# Side-chain requirements of a minibinder against a TonB family protein

The target is a TonB family protein from *Hymenobacter*, possibly a single domain of it. Its binding site combines a helix, neighbouring strands and loops near both ends of the chain. The binder is a 70-residue minibinder with two helices joined by a loop. All structures and binding effects described here are computed rather than measured.

Target sequence: MKHCSGCRYPVYKDGGVEGMLWAIGKNVRFPEHLQKDGKVFVQFTINEQGQVRNAVVKQGFRPDADSAAVRAVRLLGEFTPALDAQGRPIAVRQTVPVTFSLQ

Starting binder: SKKRELERYFREALRAFRRNRGLLERYQQMQPFGPDDDEDEEYEEEARRILDELLDLLSKFFRGWNRLQQ

Predicted complex (target, then binder):
């Protein structure tokens, strides 16, 4: 990731980071027969309109969990967009972990 | 009971978010552009550990909740 002095970070409109994490958890479909804990790291773009685009697996766990994690991220609502140092909206990438706990 | 166990996970997650809101929000805001200095790097590492705990609680809560909807 590159440093950008004076830039503004995107904020999930429905409660910031807390709201985002709750939304992901709510929409994750747990895979059948989970035998160990795991995480899927999903990378996605927040575009200039604050919309989630291009969600992909950056680091996987197992195919069905990977698919569930990507789907949950794609269901996220809008963010306030990131801004450059001149206050212009810019697209940025973010990565979020999605956890699958055995218990 | 199963419902009471889920309510505990929910309350624990809410308490952890309330306790760590500033740390987690700062961590999230640094994600696109990375940390600015060594102090931010240590801050990011601590936030990640707390995030892992929170995500575990949320996973347990929603897994149980979704099973009750079946």

Each mutant is made from the best design so far, the incumbent, and compared with it. Residues belong to the binder unless marked as the target's.

## 1. Positions 34 and 58

Owing to the changes glycine 34 to arginine and leucine 58 to lysine, the complex is predicted to weaken greatly. Leu58, in the second helix, lies against target Leu21 and Trp22, while Gly34, in the loop, only grazes target Met1. The mutant has no reliable pose, but burying a charge on that hydrophobic surface is a plausible cause. The starting design remains the incumbent.

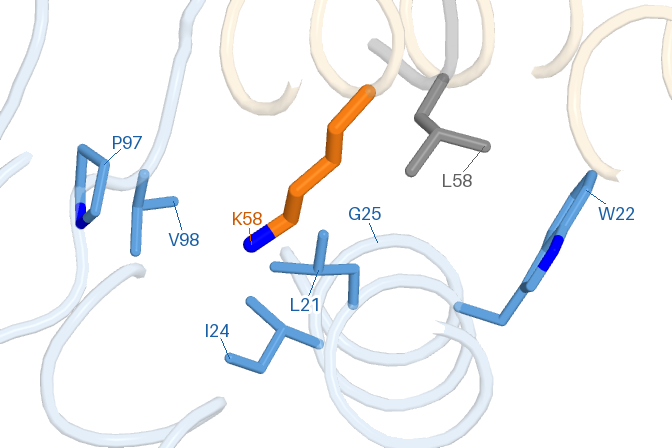
Leucine 58 to lysine, laid onto the earlier pose near target Leu21 and Trp22, with the old side chain gray, the new one orange and target residues blue. In every panel, a dashed line is a polar contact in that particular model; some don't hold up in repeat predictions, and the text doesn't count them.

## 2. Positions 52 and 63

Aspartate 52 to glutamate with arginine 63 to valine raises a flag: a possible large loss of predicted affinity. Glu52 preserves the salt bridge to target Lys39. Val63 still touches target Phe30 but lacks the arginine's hydrogen bonds to the backbone of target Ser101 and Leu102, making it the likelier culprit. Neither change is kept.

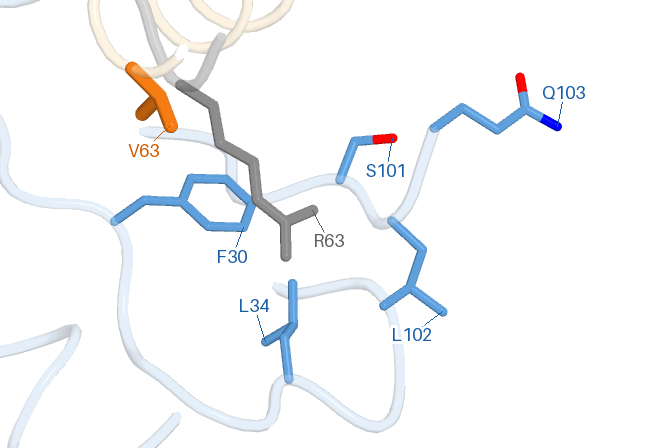
Arginine 63 to valine, near target Phe30, Ser101 and Leu102.

## 3. Positions 24 and 51

On this prediction, leucine 24 to phenylalanine and leucine 51 to methionine would make binding much weaker. Leu24 skims target Val17, and Leu51 rests on target Leu21 and Pro97. Both replacements are hydrophobic, so shape may be the difficulty, but without a dependable pose the cause stays open. The incumbent stands.

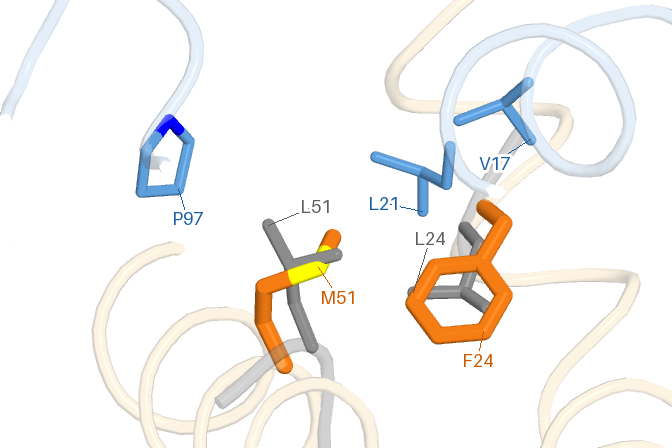
Leucine 24 to phenylalanine and leucine 51 to methionine, laid onto the earlier pose beside target Val17, Leu21 and Pro97.

## 4. Positions 28 and 31

With glutamine 28 to asparagine and glutamine 31 to alanine, the modelled interface binds far worse, and the mutant is dropped. Gln28 leans on target Val17 and hydrogen-bonds to target Gln94; the shorter asparagine bonds instead to the backbone of target Pro10. Ala31 gives up the bond to the backbone of target Thr95. The first helix may need longer side chains to reach this strand.

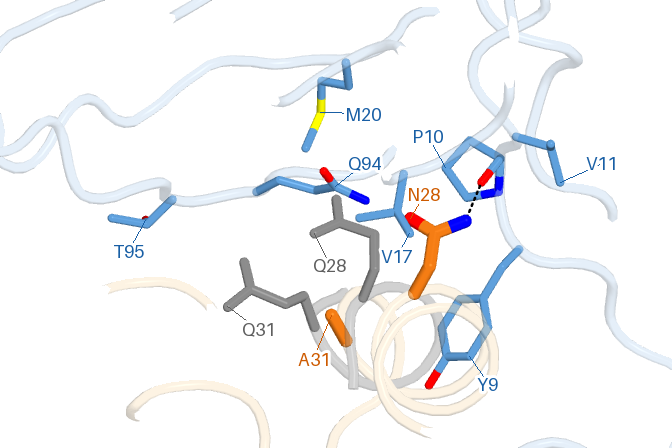
Glutamine 28 to asparagine and glutamine 31 to alanine, with target Pro10, Val17, Gln94 and Thr95.

## 5. Positions 29 and 33

After glutamine 29 to leucine and phenylalanine 33 to asparagine, the complex is predicted to hold about as well as before. Leu29 retains the contact with target Tyr9. Asn33 abandons the phenylalanine's backbone bond to target His3 and its packing on target Cys4, Cys7, Tyr9 and Ile90. Leu55 newly meets target Thr99, but the contacts hardly explain why so much loss costs so little. The incumbent stays.

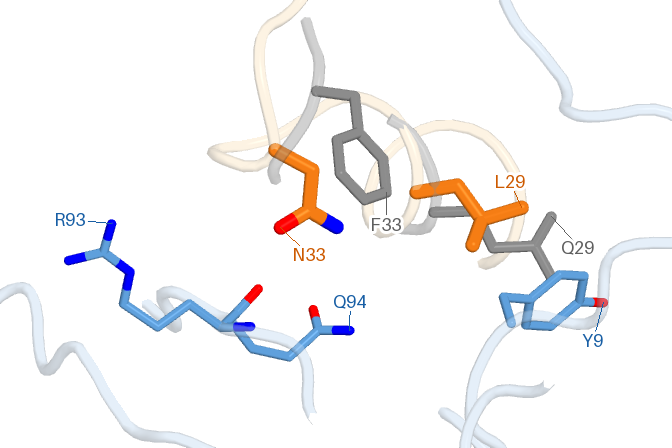
Glutamine 29 to leucine and phenylalanine 33 to asparagine, with the old binder laid onto the new pose near target Tyr9, Arg93 and Gln94.

## 6. Positions 14 and 59

Leucine 14 to tryptophan with serine 59 to glutamine is flagged for a possible loss of predicted affinity. Trp14 leaves the leucine's place on target Trp22 and merely brushes target Glu18. Gln59 keeps the serine's bonds to the backbone of target Thr99 and Ser101, while its packing moves from target Thr99 to Phe30. Either bulkier residue could disturb the fit, and both are discarded.

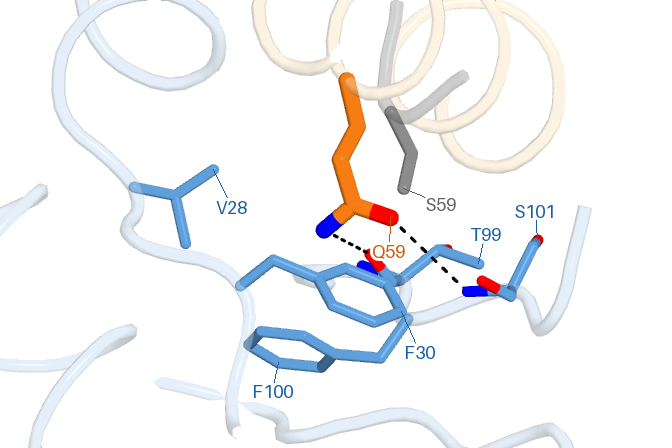
Serine 59 to glutamine, beside target Phe30, Thr99 and Ser101.

## 7. Positions 14 and 58

By this prediction, leucine 14 to phenylalanine and leucine 58 to arginine would weaken binding severely. Both leucines contact target Trp22, and the mutant cannot be placed with confidence. As in mutant 1, a positive charge at position 58 accompanies the loss, suggesting that the patch around target Leu21 needs a nonpolar partner. The incumbent is retained.

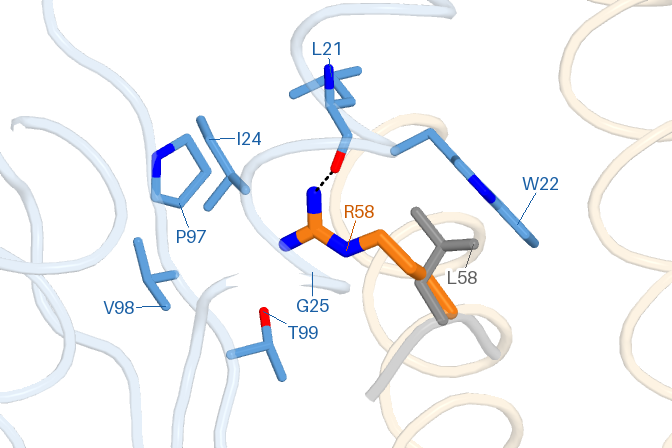
Leucine 58 to arginine, near target Leu21 and Trp22.

## 8. Positions 31 and 33

For the mutant carrying glutamine 31 to proline and phenylalanine 33 to alanine, the interface is expected to bind much worse. No trustworthy pose emerges. Alanine removes the ring that meets the target's N-terminal loop, but mutant 5 tolerates losing that ring. Suspicion therefore leans toward proline, which removes the amide that bonds to target Thr95 and can distort a helix. Both changes are rejected.

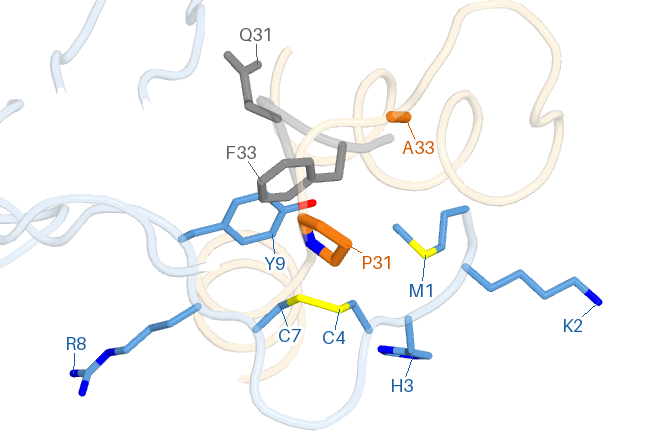
Glutamine 31 to proline and phenylalanine 33 to alanine, with target His3, Cys4, Cys7 and Tyr9.

## 9. Positions 33 and 59

Owing to phenylalanine 33 to leucine and serine 59 to asparagine, the modelled complex weakens sharply, so the incumbent holds. The mutant's placement is uncertain. Leucine offers the target's N-terminal loop less surface, and asparagine may not reproduce the serine's bonding geometry against the backbone of target Thr99 and Ser101.

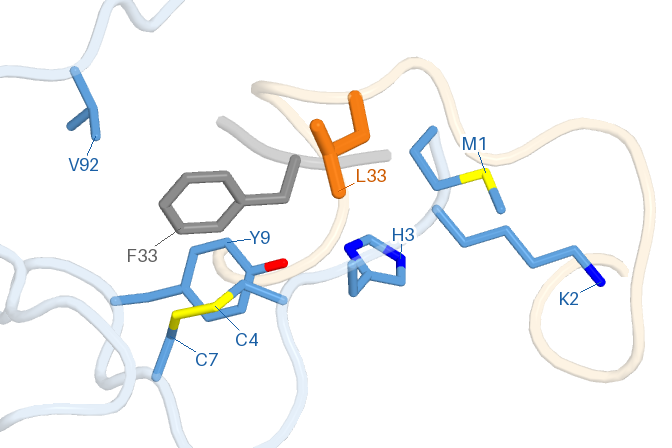
Phenylalanine 33 to leucine, near target His3, Cys4, Cys7 and Tyr9.

## 10. Positions 25 and 62

The flag on glutamate 25 to arginine with phenylalanine 62 to arginine is a possible steep fall in predicted affinity. Glu25 hardly reaches target Val17, whereas Phe62 covers Trp22, Gly25 and Lys26 of the target helix. No credible pose results. Arginine would plausibly fill the space over the glycine poorly and be repelled by the lysine. Neither change is adopted.

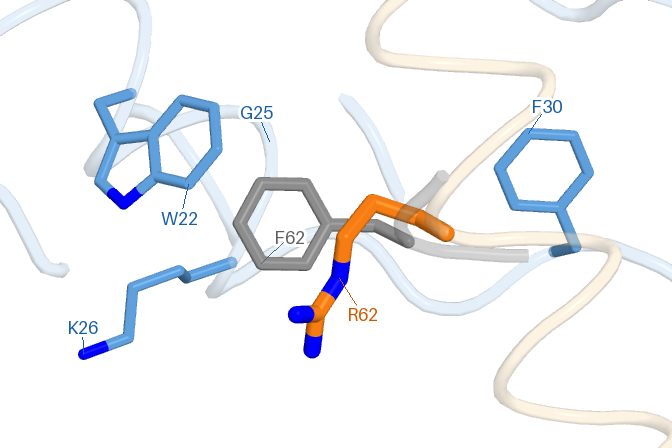
Phenylalanine 62 to arginine, against target Trp22, Gly25 and Lys26.

## 11. Positions 33 and 58

On this prediction, phenylalanine 33 to leucine and leucine 58 to tyrosine would make binding weaker. The pose shifts: Leu33 keeps only target Tyr9, and Tyr58 holds target Leu21 but releases target Trp22. The loss is milder than in mutant 9, which shares Leu33, hinting that Asn59 contributes there. The incumbent is unchanged.

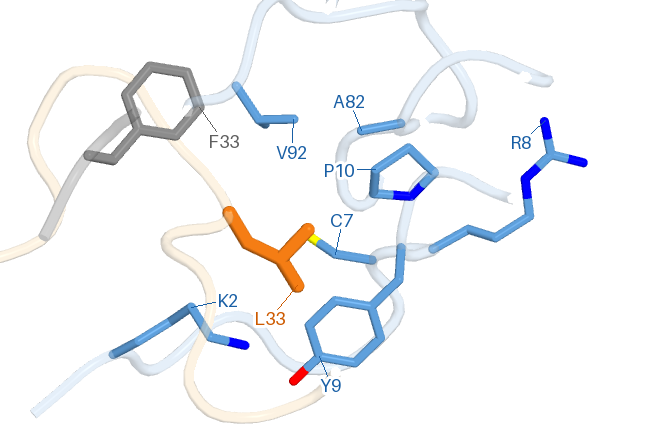
Phenylalanine 33 to leucine, with the old binder laid onto the new pose near target Cys7, Tyr9 and Val92.

## 12. Positions 10 and 43

With phenylalanine 10 to arginine and tyrosine 43 to aspartate, the interface is predicted to bind better, and this mutant becomes the incumbent. Arg10 lies on target Trp22 as the phenylalanine did, possibly adding a cation–π attraction. Position 43, in the second helix, makes no lasting target contact before or after. Gln31, Pro32 and Phe33 actually lose some interactions, so the contacts do not readily explain the gain.

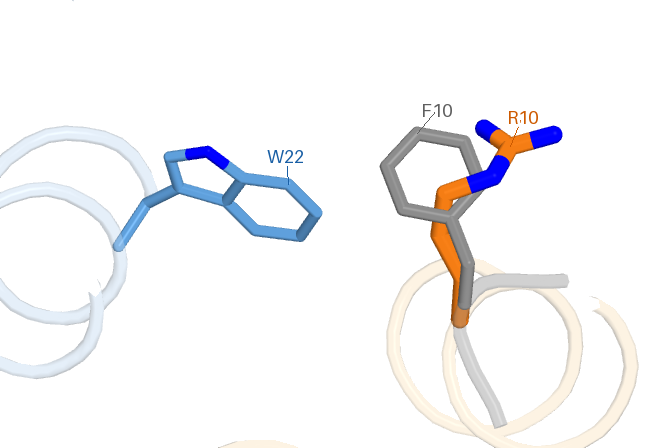
Phenylalanine 10 to arginine, beside target Trp22.

## 13. Positions 31 and 59

Following glutamine 31 to threonine and serine 59 to isoleucine, the computed complex weakens markedly. Position 31 touches the target only lightly in either form. Ile59 reaches target Val28 and Phe30 but has no hydroxyl for the backbone of target Thr99 and Ser101, and Leu55 loses target Pro97. Hydrophobic contact seems a poor substitute for those bonds. The incumbent prevails.

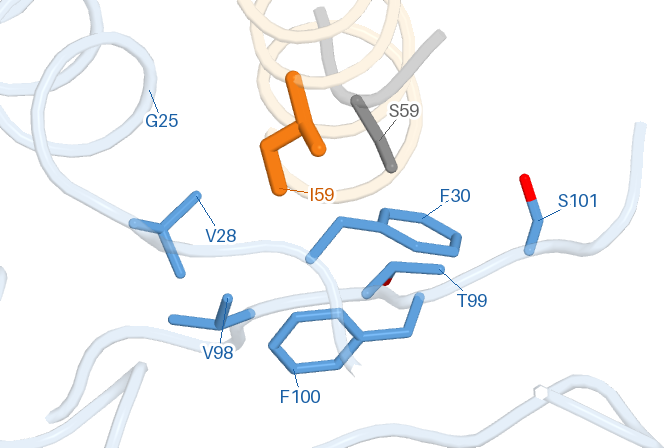
Serine 59 to isoleucine, among target Val28, Phe30, Thr99 and Ser101.

## 14. Positions 32 and 63

Proline 32 to histidine with arginine 63 to leucine draws a flag for a possible drop in predicted affinity. In a shifted pose, His32 gains a backbone bond to target Arg93, which proline only grazes. Leu63 lies against target Ser101 and Gln103, forfeiting target Phe30 and the bond to the target's backbone, while Asp56 loses its bond to target Ser101. These losses may outweigh the gain, and the mutant is set aside.

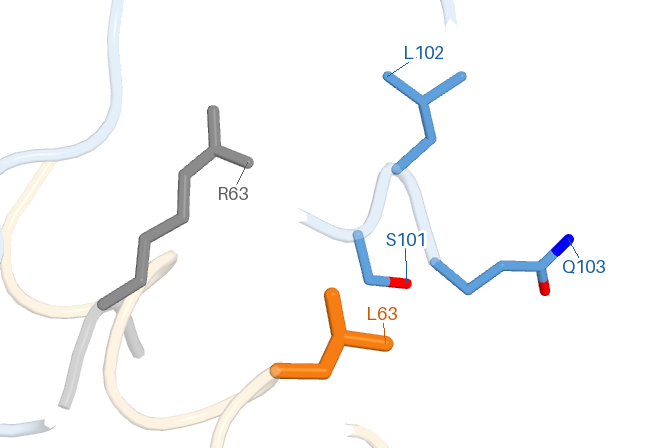
Arginine 63 to leucine, with the old binder laid onto the new pose near target Ser101, Leu102 and Gln103.

## 15. Positions 17 and 63

By this prediction, phenylalanine 17 to leucine and arginine 63 to alanine would make binding far weaker. The binder moves, with Leu17 retaining target Glu18 but losing target Leu21. Ala63 touches target Phe30 without bonding to target Ser101. Every nonpolar replacement of Arg63 fares poorly, though always beside another change, which suggests that its hydrogen bonding matters. The incumbent remains.

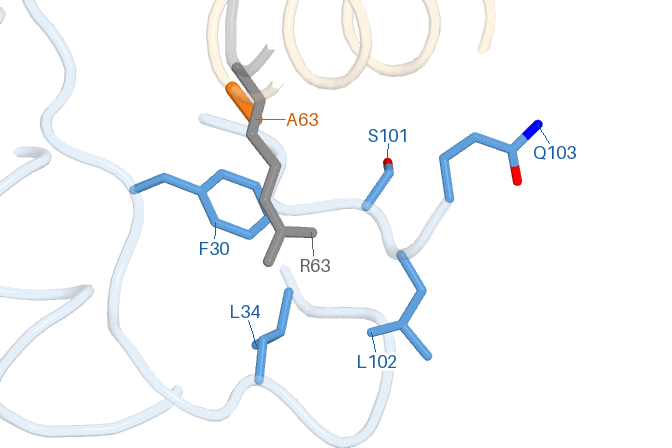
Arginine 63 to alanine, near target Phe30 and Ser101.

## 16. Positions 36 and 62

For the mutant with aspartate 36 to asparagine and phenylalanine 62 to alanine, the modelled interface binds much worse and has no well-defined pose. Asparagine could in principle preserve the loop's hydrogen bond to target His3, whereas alanine cannot cover target Trp22, Gly25 and Lys26. As in mutant 10, the missing ring is the likelier cause. Neither change survives.

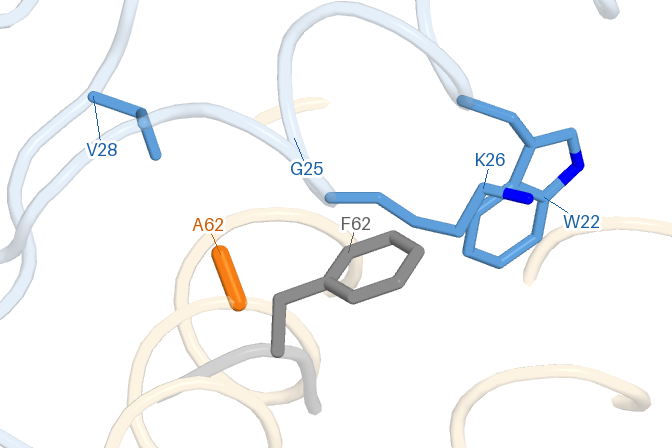
Phenylalanine 62 to alanine, facing target Trp22, Gly25 and Lys26.

## 17. Positions 32 and 36

Owing to proline 32 to alanine and aspartate 36 to glutamate, the complex is predicted to strengthen, and both changes enter the incumbent. Ala32 settles against target Tyr9 and Val92, while Glu36 touches target His3 without the former hydrogen bond. Gln28 exchanges its bond to target Gln94 for contact with target Tyr9, and Gln29 bonds to the backbone of target Cys7 and Tyr9. Removing proline may let the helix end sit closer.

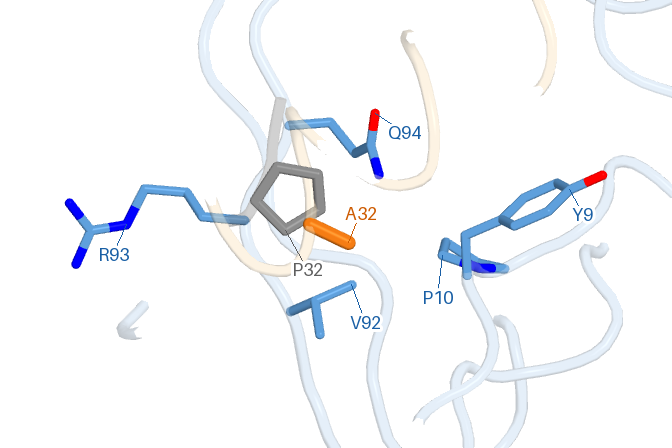
Proline 32 to alanine, near target Tyr9 and Val92.

## 18. Positions 27 and 35

Tyrosine 27 to tryptophan with proline 35 to isoleucine is flagged as a possible gain in predicted affinity, and becomes the incumbent. Trp27 reaches target Val17, where tyrosine makes no stable contact, while position 35 still only brushes target His3. Leu24 also gains target Val17 and Leu55 gains target Leu21, although Ala32 loses target Tyr9. Fuller burial of the target helix is a plausible explanation.

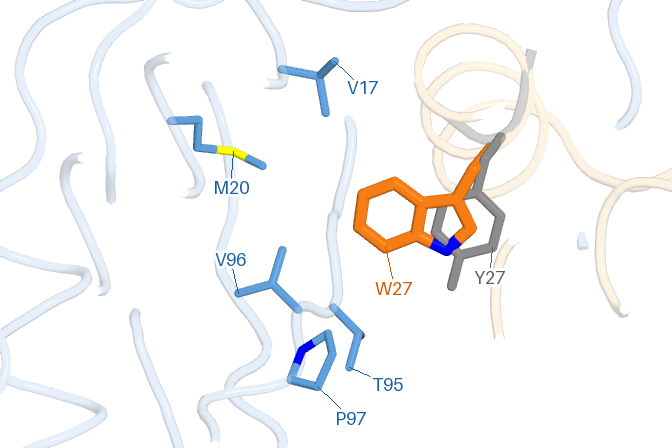
Tyrosine 27 to tryptophan, near target Val17, Met20 and Pro97.

## The resulting design and what the target favors

The best design is mutant 18, which carries Arg10, Trp27, Ala32, Ile35, Glu36 and Asp43. It is predicted to bind far better than the starting design, with a confidently modelled interface.

Final binder: SKKRELERYRREALRAFRRNRGLLERWQQMQAFGIEDDEDEEDEEEARRILDELLDLLSKFFRGWNRLQQ

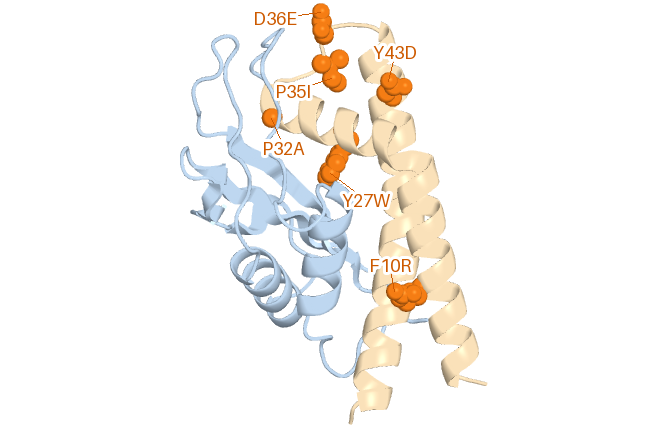
The final complex, with the target pale blue, the binder pale orange and side chains that differ from the start as orange spheres.

Because the changes come in pairs, preferences at single positions remain inferences. The predictions favor hydrophobic cover for the target helix: Leu24 and Trp27 at target Val17; Phe17, Leu51, Leu55 and Leu58 at target Leu21; and Phe61 and Phe62 at target Trp22, where Arg10 also fits. Toward the target's C-terminus they favor hydrogen bonding, from a small Ser59, a long Arg63 and Asp56, with an acid at position 52 facing target Lys39. Near the target's N-terminal loop and adjacent strand, they favor glutamines at positions 28 and 31 and alanine at 32. Phe33 makes broad contact there but is not indispensable.

The changes to avoid, on these predictions, are a positive charge at position 58, loss of the ring at 62, a larger residue at 59, a nonpolar one at 63 and proline at 31.